Designing a minibinder against 7-cyano-7-deazaguanine synthase

The binder covers a patch near the C-terminal end of its target, 7-cyano-7-deazaguanine synthase from Bacillus, where short helices and loops present leucines and an isoleucine among lysines and other polar residues. The 64-residue minibinder meets this surface mainly with its first and third helices.

Target sequence: MDTIVLLSGGVDSTALIEYHLTRKDNVSTLFIDYSQKSVNSEYQAAKAISGHYNVPFFKQNMESLVNETGEYKCRNAKFILTACGYLRKTSGLISLGIHTGSIYYDTTKEFVEDIQKLLDGYYGGTVKLVTPFLNYTKKQVYQYSLKTNLPLHLTFSCENSDSKPCGTCGSCIDRSMLNDLILNKKNK

Starting binder: DLQQRLAKIYEMILENDDLTEEDKQQIRQIIAEAERAVKNAKSENERQYFEQQIEILKEILEAQ

All structures and binding effects described here are computed predictions, not measurements. Each design is made from, and compared with, the best one so far, called the template. Edits are always to the binder, and residues numbered above 64 always belong to the target.

The first design combines Q3->A/E11->L/I56->F, and predicted binding is much weaker. In the template, Q3 rests against H153, E11 against L146 and K147, and I56 against N179, I182 and L183. Phenylalanine may be too bulky for that last spot, but the model cannot place this variant reliably, and any of the edits could be responsible.

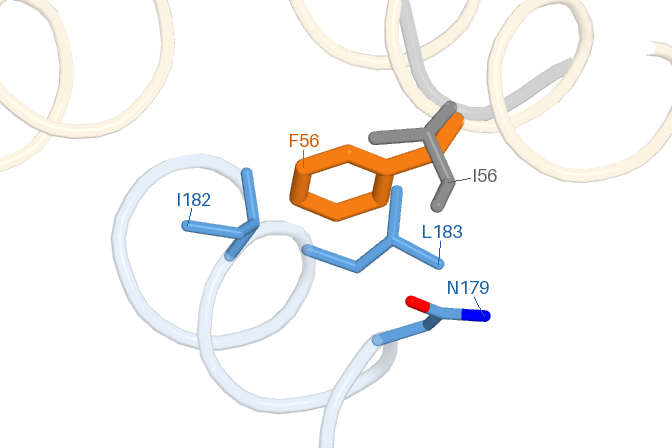
I56->F laid onto the template's pose near N179, I182 and L183, with the old side chain gray, the new one orange and the target blue. Here and below, any dashes link polar atoms that lie close in one sampled model; the text counts only contacts that most of the models share.

With Q3->V/E46->Q/Y49->V, predicted binding is also far weaker, and no dependable pose emerges. All three original residues lie near H153, though E46 only grazes it. Y49 covers both L152 and H153, so replacing its ring with a small branched side chain plausibly gives up useful surface.

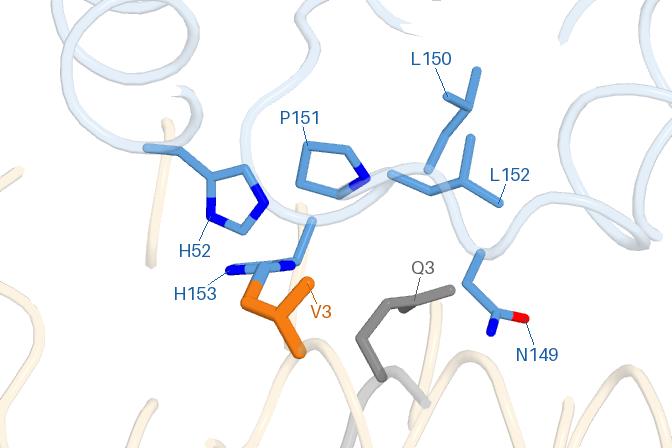
Q3->V with the target's H52 and N149 through H153.

Next comes A7->Q/N16->S/E59->G, which makes predicted binding much weaker. The template has A7 against L146, E59 against L183, and N16 just brushing K185 and K186. Glutamine could crowd the first contact, while glycine removes the second side chain and tends to destabilize helices. With the pose uncertain, both are guesses.

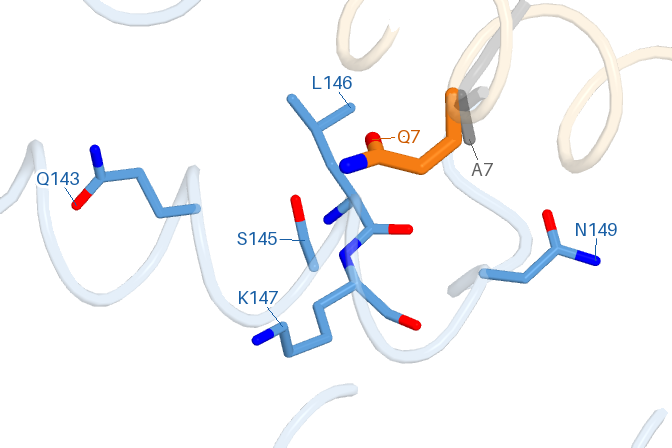
A7->Q laid onto the template's pose near L146, K147 and N149.

For L14->Y/F50->V/Q53->R, predicted binding is again far weaker, and the complex is too uncertain to read. L14 normally makes a hydrophobic contact with L181 and I182, which a larger, more polar tyrosine may fit poorly. The design also removes F50's ring from H153 and adds a charge where Q53 skims N179.

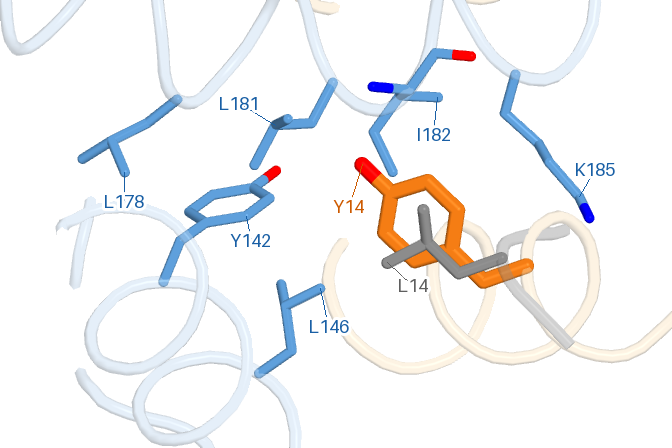
L14->Y laid onto the template's pose near L146, L181, I182 and K185.

Q4->T/N16->L/Q52->Y gives weaker predicted binding. T4 adds a hydrogen bond to N149, Y52 lies against S176 and N179, and L16 stays as peripheral as the asparagine it replaces. Meanwhile, the binder's D17 loses its salt bridge to K185. That loss may contribute, and the new contacts evidently do not guarantee a gain.

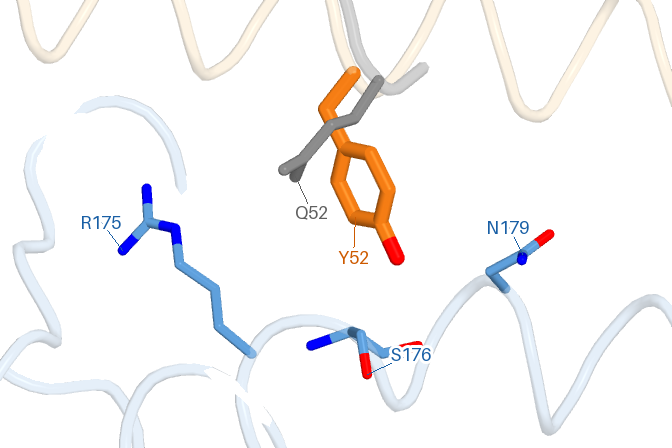
Q52->Y beside R175, S176 and N179.

The edits Q4->L/E11->Y/Y49->L leave predicted binding much weaker, with no trustworthy pose. They alter the contacts with N149, with L146 and K147, and with L152 and H153, respectively. Both designs that remove the ring at position 49 have now fared badly, which hints that it matters, though each carries other edits.

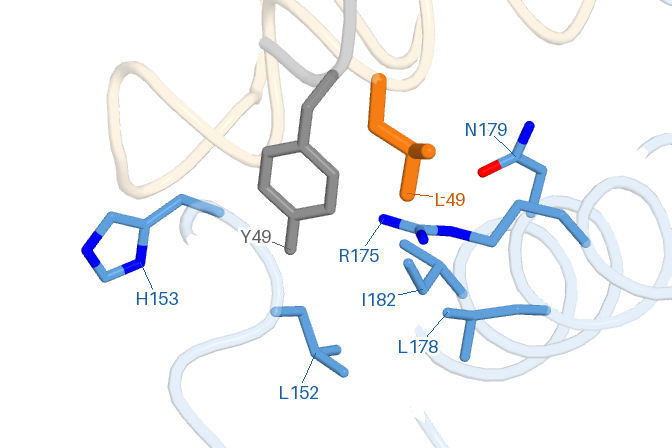
Y49->L with L152, H153, R175, L178, N179 and I182.

The single edit Q48->Y makes predicted binding stronger. Tyrosine meets the same loop residues as glutamine, K164 and P165, so the likely gain is in the quality of the packing. A flat aromatic ring suits both a proline ring and the hydrocarbon stretch of a lysine. This design becomes the template.

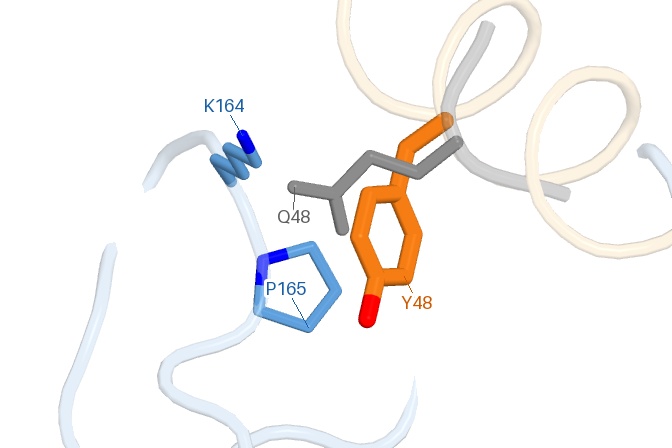
Q48->Y next to K164 and P165.

I13->W leaves predicted binding about the same. Where isoleucine hardly reaches I182 and K185, tryptophan packs against both and makes hydrogen bonds to them. The binder's N16 also gains a backbone hydrogen bond to K185, but its L14 loses contact with I182. These changes may cancel out, and the template keeps I13.

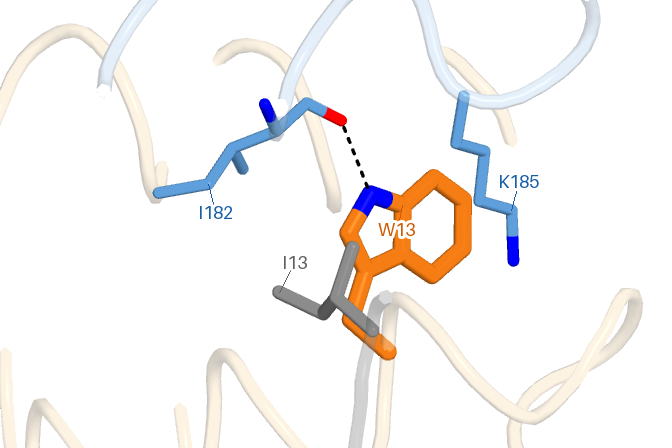
I13->W next to I182 and K185.

After D17->E, predicted binding is essentially unchanged. In the current template, this loop aspartate forms a salt bridge with K188, the target's last residue, while the longer glutamate finds no lasting partner. An exposed ion pair at a chain end is probably worth little. D17 stays.

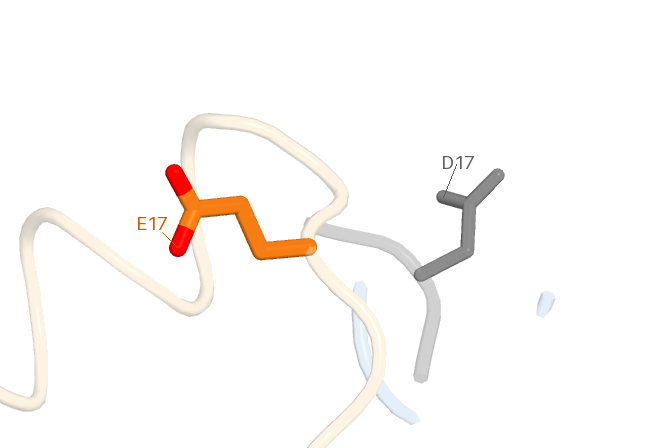
D17->E with the old binder laid onto the new pose and no target residue close enough to draw.

With A7->N/Y49->W/A63->Q, predicted binding is stronger. N7 keeps the contact with L146 and hydrogen bonds to N149 and the backbone of L150, a fit the longer glutamine may be unable to make. W49 still covers L152 and H153, and its larger ring system also reaches R175 and L178. Q63 only skims L183.

Elsewhere, the binder's N45 gains a hydrogen bond to R175 and its L14 reaches K185, while E11 leaves L146. N7 and W49 look like the main contributors, although neither is tested alone. All three edits enter the template.

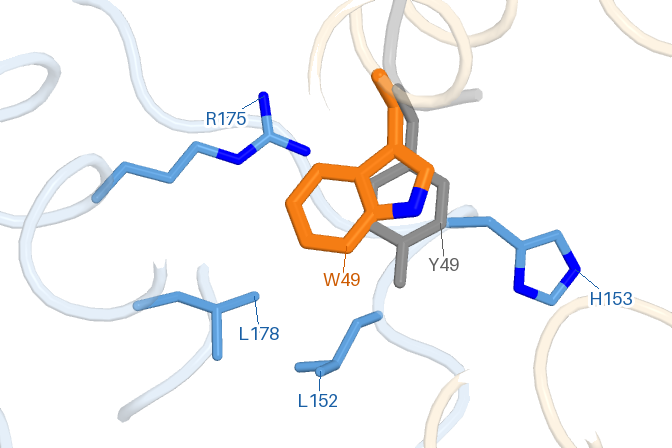
Y49->W among L152, H153, R175 and L178.

Q3->W/I56->V/Q64->W produces little change in predicted binding. W3 spreads onto N149, L150 and the target's H52 while leaving L152, W64 finds K185 and K186, and V56 keeps all of isoleucine's partners. The binder's Q53 gains a hydrogen bond to N179, but L14 loses K185. Extra coverage at the binder's ends brings no net benefit, and the template stands.

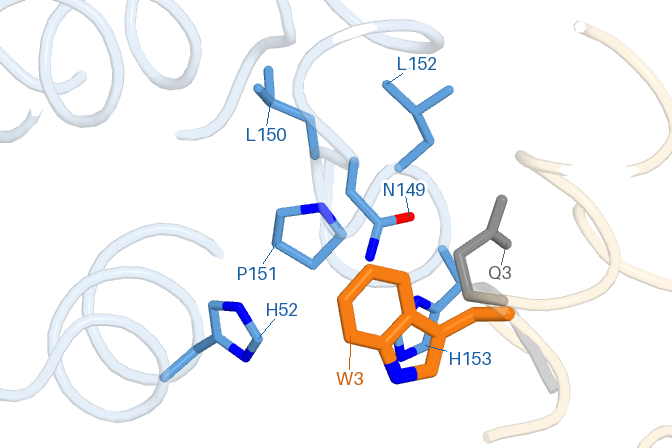
Q3->W with the target's H52 and N149 through H153.

Predicted binding holds about level for E11->N. Glutamate lies against K147, whereas asparagine packs against L146 and hydrogen bonds to its backbone. The binder's L14 again loses K185. Position 11 apparently does not need a negative charge despite the nearby lysine, but the edit is not kept.

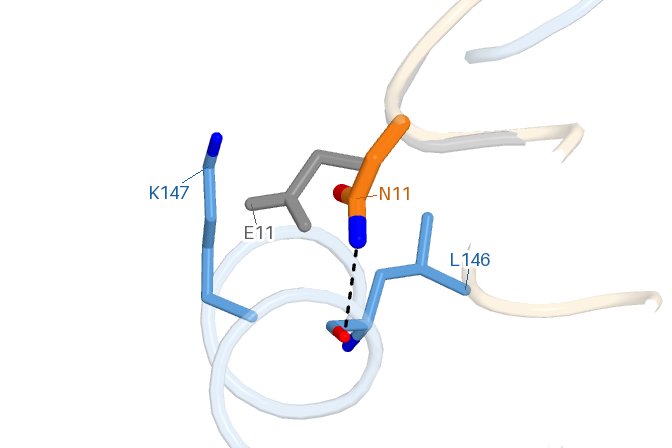
E11->N beside L146 and K147.

L14->Q/L19->D/W49->E makes predicted binding far weaker, and the model finds no convincing placement. Glutamine replaces the leucine on L181, I182 and K185, and glutamate replaces the tryptophan spanning L152, H153, R175 and L178. Making both contacts polar is a likely cause. L19 has no lasting target contact, though a charge there could disturb the binder's fold.

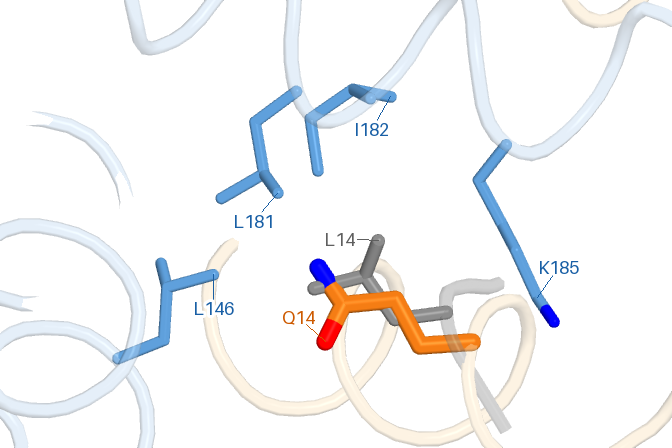
L14->Q laid onto the template's pose near L146, L181, I182 and K185.

For E11->D/D18->G/I56->E, predicted binding is much weaker too. E56 keeps N179 but loses I182 and L183, and the binder's W49 and I60 come away from L178 and L183, respectively. D11 barely reaches L146 and K147, and G18 drops a marginal contact with K186. A carboxylate beside hydrophobic target residues is the main suspect, since the nearby packing loosens as well.

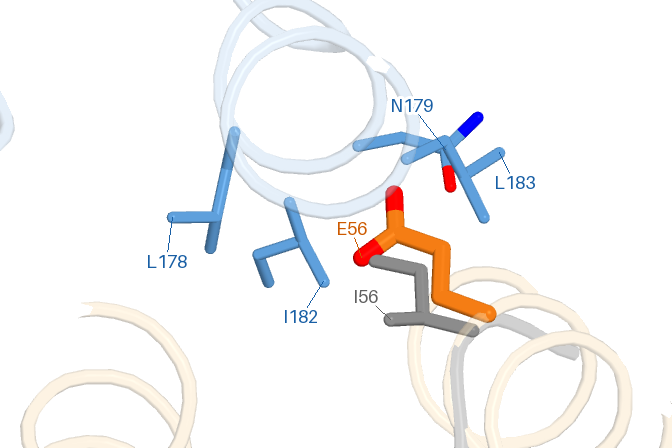
I56->E with L178, N179, I182 and L183.

The design E11->L/I56->V/E59->R has stronger predicted binding. L11 reaches L146 as well as K147, giving the target's leucine a nonpolar partner. V56 retains N179, I182 and L183, R59 lies against L183 as glutamate did, and L14 loses K185. The contacts point to L11 but cannot exclude a benefit from the charge reversal at 59.

All three edits are carried forward. E11->L also appears in the first design, a reminder that one poor combination says little about each of its edits.

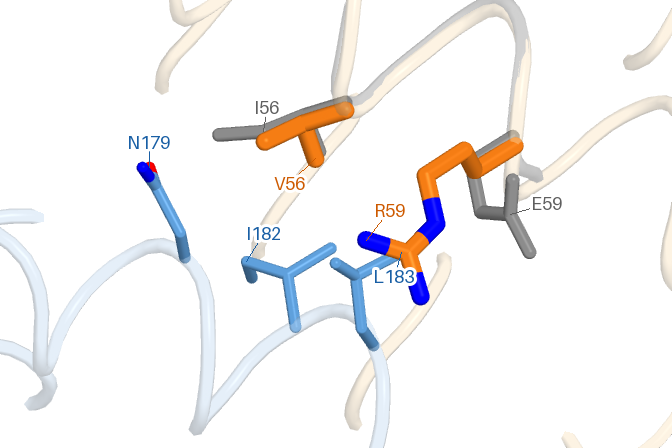
I56->V and E59->R near N179, I182 and L183.

With L11->A/E44->D/V56->A, predicted binding is roughly unchanged. A11 only grazes L146, A56 keeps just N179, and D44 stays against K164. The binder's Y10 gains L178, and Q53 replaces Q52 as the hydrogen bond partner of N179. Such adjustments may offset the lost packing, which argues against treating L11 or V56 as essential. The template is retained.

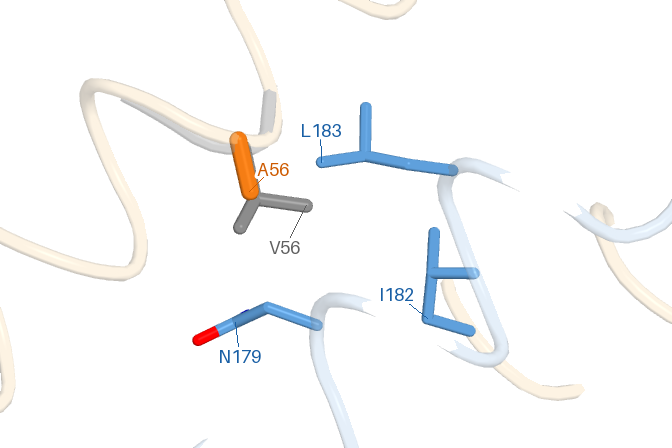
V56->A near N179, I182 and L183.

Q3->L/I13->Y/R59->F results in much weaker predicted binding. The edited positions do not explain it: L3 still meets H153, F59 still meets L183, and Y13 adds packing on I182 and K185. However, the binder's N7 loses its hydrogen bond to L150, and W49 loses R175 and L178. The edits may shift the binder enough to spoil those contacts.

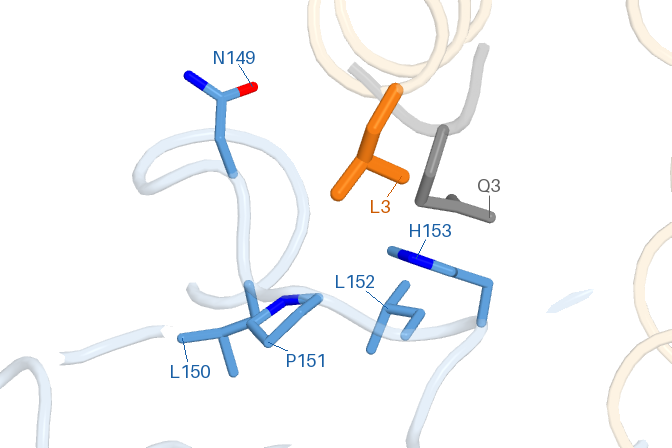
Q3->L with N149 through H153.

The best design overall carries A7->N/E11->L/Q48->Y/Y49->W/I56->V/E59->R/A63->Q. Its predicted binding is much stronger than that of the starting binder, and its interface is modelled with confidence.

Final binder: DLQQRLNKIYLMILENDDLTEEDKQQIRQIIAEAERAVKNAKSENERYWFEQQIEVLKRILEQQ

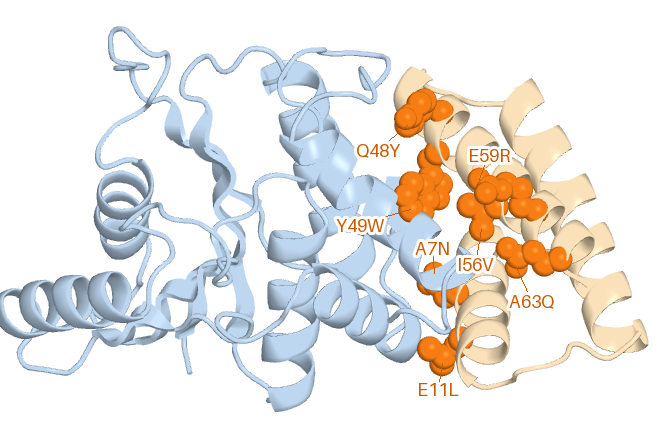
The whole final complex, with the target pale blue, the binder pale orange and the side chains that differ from the start as orange spheres.

For this target, the predictions favor aromatic rings on the binder's third helix. Tyrosine at 48, against K164 and P165, is the only gain traced to a single edit. Tryptophan at 49 spans L152, H153, R175 and L178, with F50 beside it on H153 and N45 hydrogen bonding to T155 and R175. On the first helix, they favor asparagine at 7 to pair with N149 and the L150 backbone.

The hydrophobic patch of L146, L181, I182 and L183 is covered by the binder's Y10, L11, L14, V56 and I60. The predictions favor keeping leucine at 14 and a small or medium nonpolar side chain at 56, while position 11 accepts leucine, alanine, asparagine or glutamate. They disfavor losing the ring at 49, tyrosine or glutamine at 14, and phenylalanine or glutamate at 56, though each warning comes from combined edits. Extra contacts at the binder's ends or near the target's terminal lysines bring no clear predicted gain, and the designs that fare best preserve the packing around position 49.